# Substitutions in a minibinder against a YbjN domain-containing protein

The target was a YbjN domain-containing protein from Caulobacteraceae.

Target sequence: MYGKKMASAAFALAILYSSVANAANVTSVRPESIVQALQNNGYKAKLEKTNDGEPLITTGVDGNNIIIVMTDCKNGKNCTTTEFVGVWDCSESVEKCRKAANQFNNQESPVHVLLSDGGKTATTYSYLLFDEVGISEELYIKNLTTFSHYNNEFSAAVSEK

Starting binder sequence: DEEEARRIAEQMSRMSREEARAFMRELMRRSARYRDEEFVSDIAIEVNRLARENGRDPKEAPSVAMFRVRNGRIVLAFIQPPGGGANADV

Modelled complex:
């Protein structure tokens, strides 16, 4: 009789301790930490691999497709450089994209714009570097939303009349 | 050439996003031509045009383009029209 009651209390306490989240820092060295940070903040995330076997994350932010490209990897792992990337179809707006890219690249911005395919394609990008320690989830999301803010400014500038 | 890009785009326009990504990966494996950024971009642009013509949801448009990273590697992205704001739900 006595041993059964004490065993129940011990199980309840263990459950409470196991529910304490170890909020790991975010680092591209562990790509799943990026996926978790995105999902914890309401962004969808799909972890994939490139044709070269390196990690790649696709997501949507503020209504646009964004990819997170990981580089400086060792055998497709332990990557320390990331890029936030947006890719834009300028085929009906080449002149507007050229103007917007020039304005964007000549302002103070952490986001750069590359034109390709005769100006029919524009790529917005920025770098974020990691070590094994990483950064807080809050700081990581601030970097993502900062990229998205400028990514949307580019999109709006192309759409101006 | 332009005819081939249009034919491939018509084929891709009937795919899901995942099917289109897998299809483009296979083309890139088979031939160096499909690692040409301009050629692949032209395909993706035509897929976007077809998606608009057919009233397809922009979130589901299979417009797969390539982006060459600074280390020379190629990654596949979804290319999207500016000013729309409704291109992703992921």
């Amino acid at each position: 009789m006595y041993g059964k009651k004490m065993a129940s209390a011990a199980f309840a306490l263990a459950i409470l301790y196991s529910s304490v989240a170890n909020a790991a820092n975010v680092t591209s060295v562990r790509p799943e930490s990026i996926v978790q940070a995105l999902q914890n903040n309401g962004y969808k995330a799909k972890l994939e691999k490139t044709n070269d076997g390196e990690p790649l994350i696709t997501t949507g932010v503020d209504g646009n497709n964004i990819i997170i490209v990981m580089t400086d990897c060792k055998n497709g792992k332990n990557c320390t450089t990331t890029e936030f990337v947006g890719v834009w179809d300028c085929s009906e707006s080449v002149e507007k994209c050229r103007k917007a890219a020039n304005q964007f690249n000549n302002q103070e911005s952490p986001v750069h714009v590359l034109l390709s395919d005769g100006g029919k394609t524009a790529t917005t990008y920025s770098y974020l570097l990691f070590d094994e320690v990483g950064i807080s989830e809050e700081l990581y999301i601030k970097n993502l939303t900062t990229f998205s803010h400028y990514n949307n400014e580019f999109s709006a500038a192309v759409s101006e009349k | 050439d332009e005819e081939e890009a249009r034919r491939i785009a018509e084929q891709m326009s009937r795919m899901s996003r995942e099917e289109a990504r897998a299809f483009m990966r296979e083309l890139m494996r088979r031939s160096a031509r499909y690692r040409d950024e301009e050629f692949v971009s032209d395909i993706a642009i035509e897929v976007n045009r077809l998606a608009r013509e057919n009233g397809r949801d922009p979130k589901e448009a299979p417009s797969v383009a390539m982006f060459r990273v600074r280390n020379g590697r190629i990654v596949l992205a979804f290319i999207q029209p500016p000013g729309g704001g409704a291109n992703a739900d992921v």

All structures and effects on binding were computed rather than measured.

## 1. D42L+G83S

The D42L+G83S mutant was predicted to bind far more weakly than the starting design, the initial reference. Binder D42 had formed a salt bridge with target K120, and the G83 backbone a hydrogen bond with target S155. The mutant could not be placed reliably; lost charge pairing or reduced loop flexibility may have been responsible.

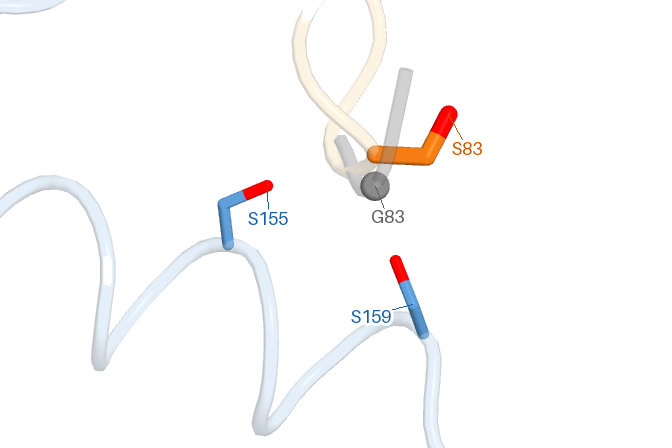
G83S near target S155 and S159, with old side chains in gray, new ones in orange and target residues in blue. In every panel, a dashed line is a polar contact in that particular model; the text goes by what most predictions agree on, which may be fewer bonds.

## 2. I74P

I74P was expected to reduce affinity sharply. Binder I74, in strand 2, had only grazed target T50 and D52, yet no dependable binding mode emerged for the mutant. Proline lacks a backbone amide hydrogen and probably disrupted the strand.

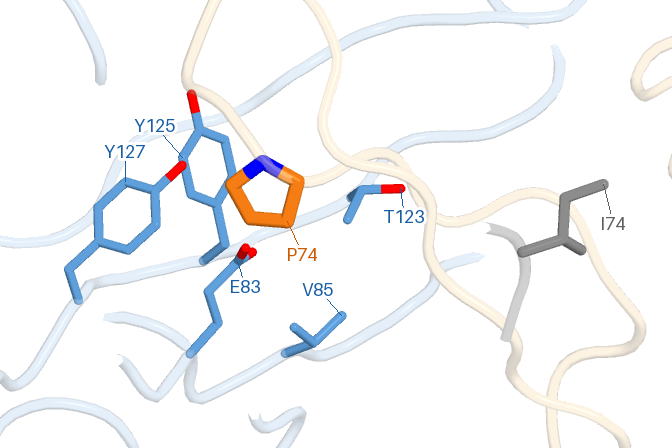
I74P superimposed on the reference pose, near target E83, V85 and Y125.

## 3. R52Y+N87V

For R52Y+N87V, much weaker binding was predicted. Binder R52 had paired with target E92, while N87 had hydrogen-bonded to target G63, N64 and N65, partly through its backbone. Tyrosine lacks the charge and valine the side-chain amide, and either loss could explain the mutant's uncertain placement.

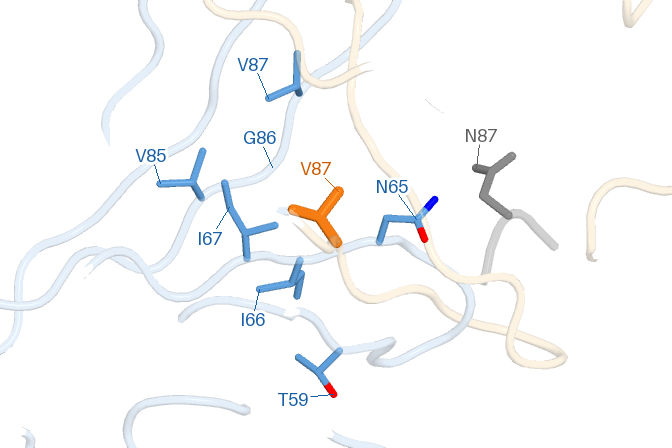
N87V superimposed on the reference pose, near target T59, N65 and I67.

## 4. Q80N+P82I

Q80N+P82I left predicted affinity essentially unchanged and was not retained. Like the original glutamine, binder N80 lay against target N64, N65 and W88 and made backbone hydrogen bonds with target V87 and D89. Binder I82 kept proline's contact with target V158 and also reached W88 and C97, without evident net benefit.

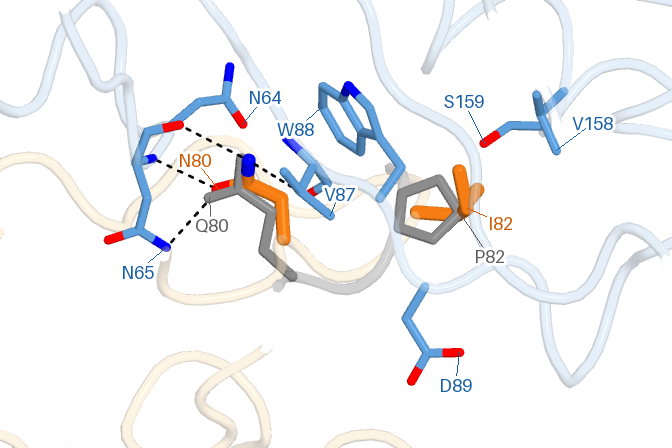
Q80N+P82I near target N64, N65, W88 and V158.

## 5. F67I

The F67I mutant was predicted to bind more tightly and became the reference. In binder strand 1, phenylalanine had rested on target V85 and T123, whereas isoleucine met target V87. Binder R70 and N71 gained hydrogen bonds to target E83 and D72, respectively, although R73 lost its packing against target D52. A smaller, β-branched side chain may have let the neighbouring loop settle against the target sheet.

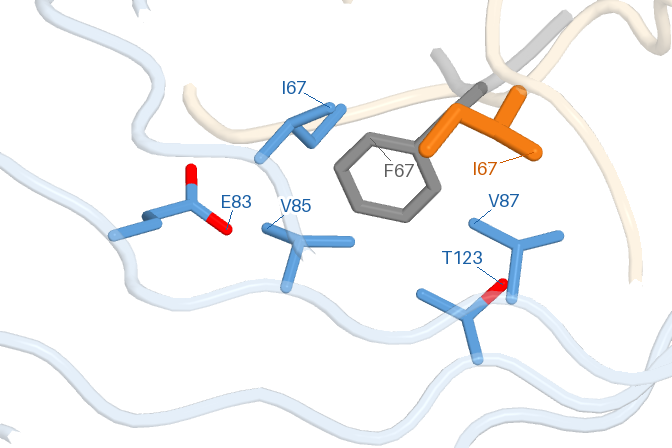
F67I near target V85, V87 and T123.

## 6. R25Q+N71D

R25Q+N71D was expected to enhance affinity, and both substitutions joined F67I in the reference. In helix 2, binder Q25 preserved arginine's contacts with target K49 and N51 and added a hydrogen bond from its own backbone to N51. Binder position 71 exchanged a hydrogen bond with target D72 for packing against target T71. Binder R70 and A77 also gained packing against target E83 and I67, respectively. Neutral glutamine may suit the surroundings of target K49 better than arginine, but neither substitution was tested alone.

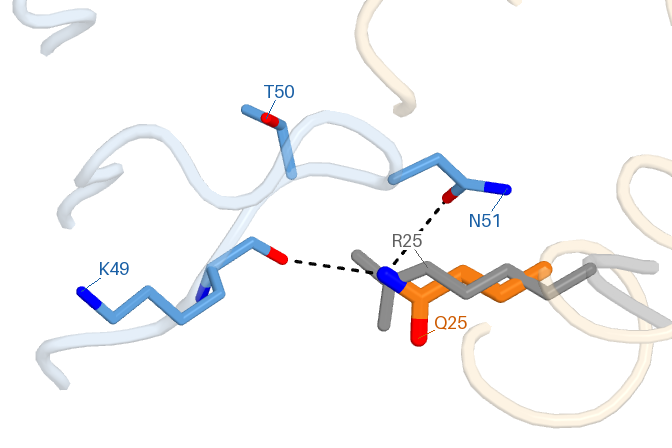
R25Q beside target K49, T50 and N51.

## 7. E46A

E46A was predicted to weaken binding greatly. Neither residue at this helix 3 position engaged the target consistently, yet the binder moved, and its R17 and Q25 lost hydrogen bonds to target N65 and K49, respectively. Direct contacts did not explain this; the glutamate may have supported the binder's own structure.

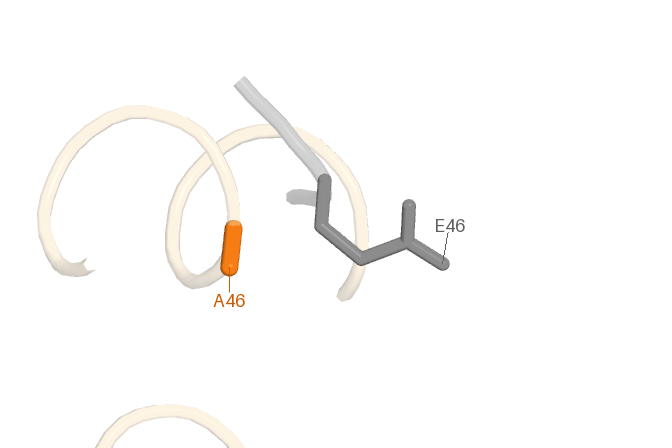
E46A, with no target residue near enough to show.

## 8. R70S+L76G

With R70S+L76G, a large drop in affinity was expected. Binder R70 had formed a salt bridge with target D72 and lain across target T81, E83 and Y127, while L76 had only brushed target L56 and I67. The mutant gave no reliable complex. Serine was probably too short to replace arginine, and glycine may have loosened strand 2.

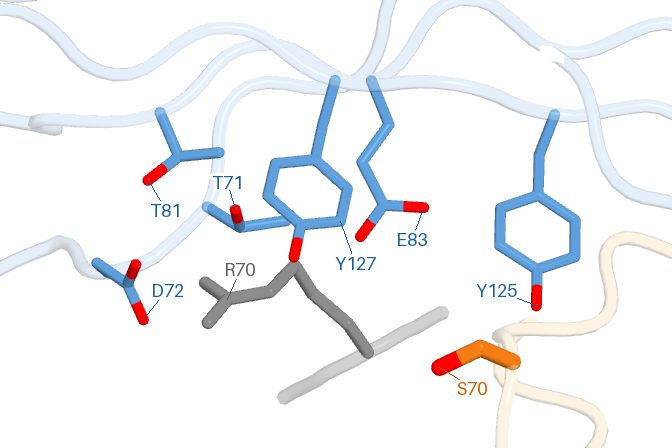
R70S superimposed on the reference pose, near target D72, T81, E83 and Y127.

## 9. P81I

The P81I mutant was predicted to bind much more weakly. Binder P81 had made only marginal contact with target W88 and D89, but its replacement left the binding mode unresolved. The proline ring may have held the adjacent binder residues I79 and Q80 in position.

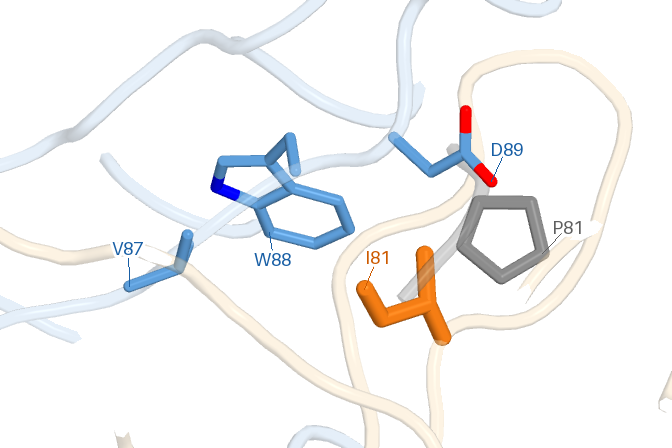
P81I superimposed on the reference pose, near target V87, W88 and D89.

## 10. R17P

R17P was expected to reduce affinity substantially. The hydrogen bond from binder R17 to target N65 disappeared, as did bonds from binder Q25 to target K49 and N51. Proline made no lasting contact and may have distorted helix 2, which carried both positions.

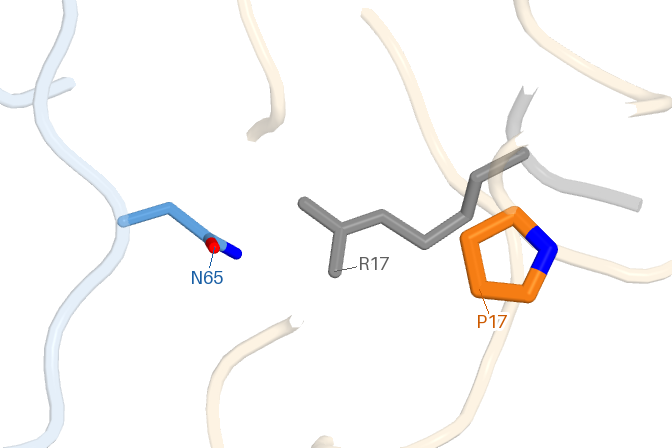
R17P beside target N65.

## 11. Q80N

Q80N alone was predicted to weaken binding markedly. Binder N80 again kept glutamine's contacts, so these did not explain the result, but binder K59 lost hydrogen bonds to target N64 and N65. The neutral outcome of mutant 4 could have reflected compensation by P82I or the different reference.

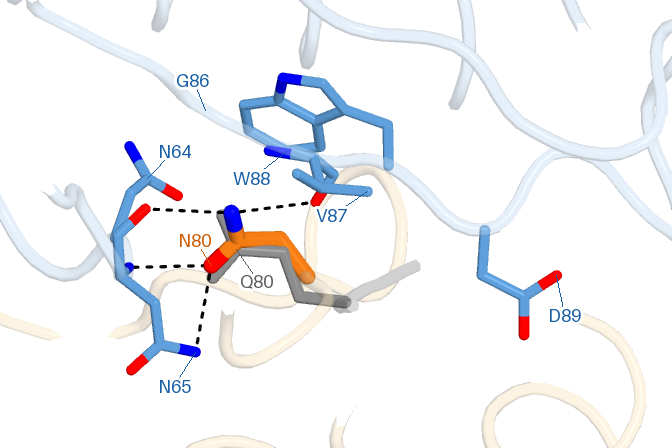
Q80N among target N64, N65, V87, W88 and D89.

## 12. Q80Y+G83T

For Q80Y+G83T, the predicted loss of affinity was large. The binder shifted: position 80 lost its network with target N64, N65 and V87 to D89, and position 83 its bond to target S155. Tyrosine may have been too bulky for the glutamine site, or threonine too restrictive for the loop.

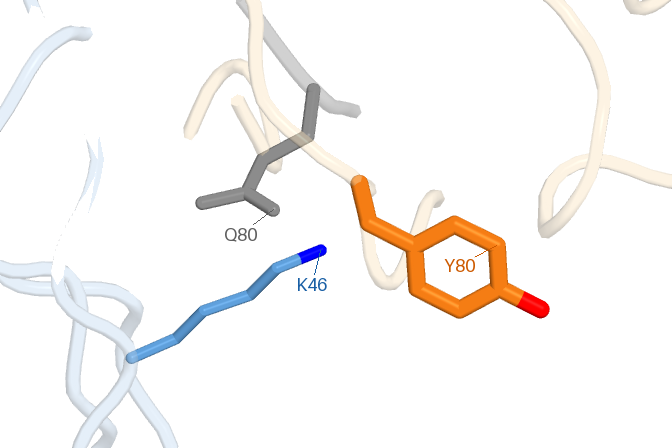
Q80Y near target K46, with the reference binder superimposed on the new pose.

## 13. V75L

The V75L mutant was predicted to bind more weakly. Leucine still met target T50 and V69, but binder R70 and A77 lost packing against target E83 and V87, respectively. The longer side chain may have altered how strand 2 sat on the target.

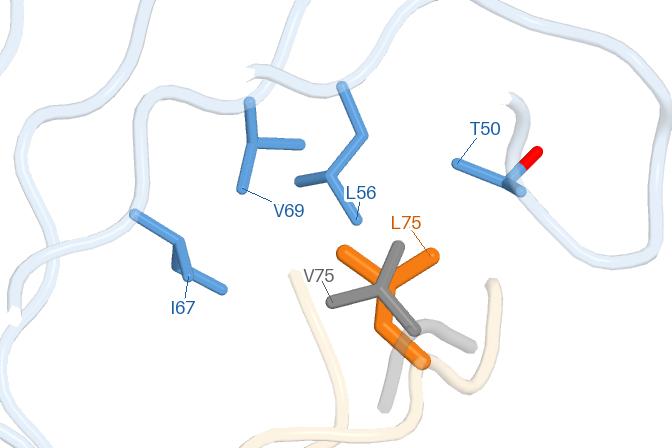
V75L near target T50, L56, I67 and V69.

## 14. S41G+I79Q

S41G+I79Q was expected to lower affinity greatly. Binder position 41 only skimmed target D117 before and after. Binder I79 had nestled against target V87, W88, D89 and T121, whereas Q79 met target N65 and I67 in a displaced complex. Both a polar group in this site and a glycine in helix 3 could have contributed.

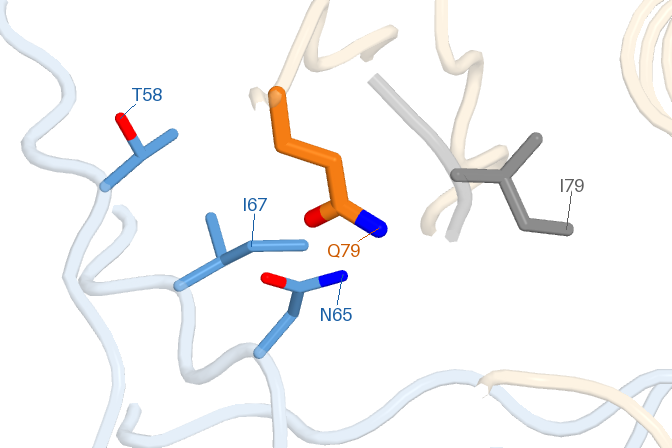
I79Q near target T58, N65 and I67, with the reference binder superimposed on the new pose.

## 15. V75I+I79Q

The V75I+I79Q mutant was predicted to bind far more weakly. Binder I75 retained valine's contacts with target T50 and V69, and Q79 stayed against target V87, W88 and D89 but lost T121. Binder helix 2 also lost contacts with target E48, N51 and N65. Glutamine may have been a poor replacement for nonpolar packing even while occupying the same site.

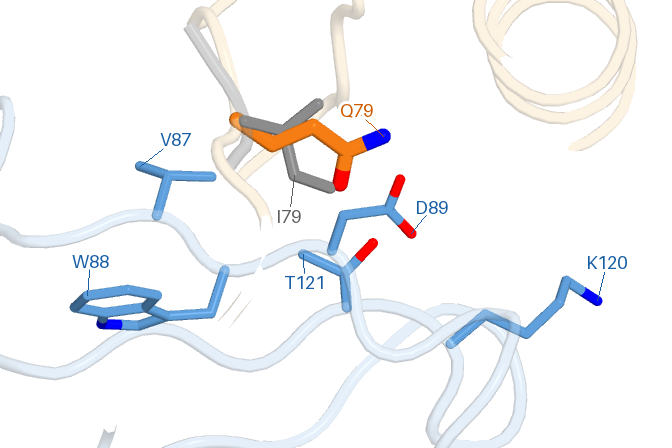
I79Q near target V87, W88, D89 and T121.

## 16. V64P+I79Q

V64P+I79Q was expected to reduce affinity severely. Binder position 64 had no persistent target contact with either side chain, and Q79 lost isoleucine's contacts as the binder moved. Proline may have disturbed strand 1, compounding any effect at position 79.

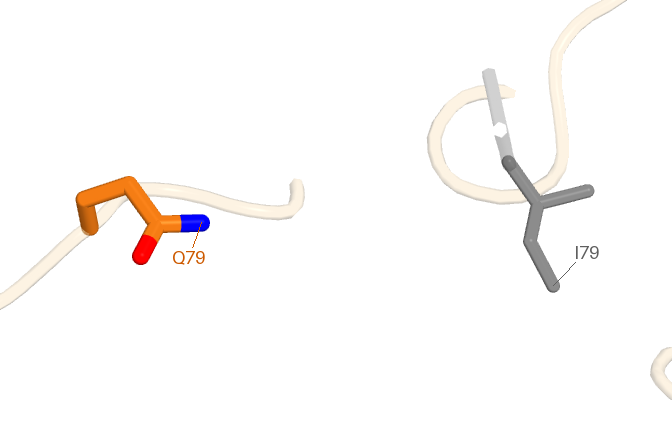
I79Q with the reference binder superimposed on the new pose and no target residue near enough to show.

## 17. I79Q+P81I

For I79Q+P81I, much weaker binding was predicted. Binder Q79 left the isoleucine site for target I67, while I81, like proline, lightly touched target W88 and D89. The salt bridge between binder R52 and target E92 was lost. Every mutant containing I79Q fared poorly, suggesting a nonpolar preference, but that substitution was never isolated and P81I had been unfavorable alone.

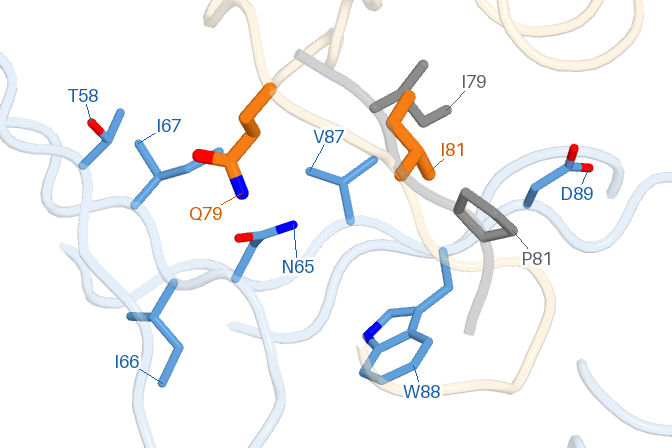
I79Q+P81I near target I67, V87, W88 and D89, with the reference binder superimposed on the new pose.

## Final design and target preferences

The best design, F67I+R25Q+N71D, was predicted to bind far more tightly than the starting design, with a confidently modelled interface.

Final binder sequence: DEEEARRIAEQMSRMSREEARAFMQELMRRSARYRDEEFVSDIAIEVNRLARENGRDPKEAPSVAMIRVRDGRIVLAFIQPPGGGANADV

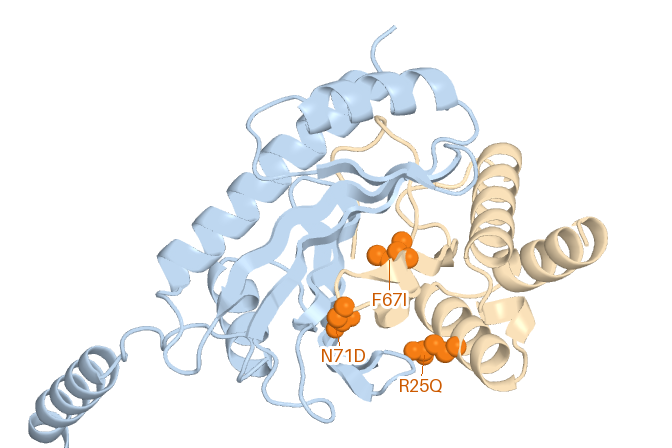
The final complex, with the target in pale blue, the binder in pale orange and the substituted side chains as orange spheres.

The predictions favored compact nonpolar side chains against the target's strands: binder I67 on target V85 and V87, V75 on target T50 and V69, and I79 on target V87 and W88. Larger was not better, since isoleucine outperformed phenylalanine at binder position 67 and valine outperformed leucine at 75.

Around this core, they favored polar partners with adequate reach: binder Q80 and R17 at target N65, R70 at target D72, and Q25 at target N51, the last introduced together with binder D71. Salt bridges from binder D42 and R52 to target K120 and E92 were also retained.

The predictions argued against placing proline in the binder's helices or strands, replacing its loop residue P81, shortening Q80 alone and, less certainly, making position 79 polar. They also favored keeping binder E46, so a lack of target contact did not make a position free to change.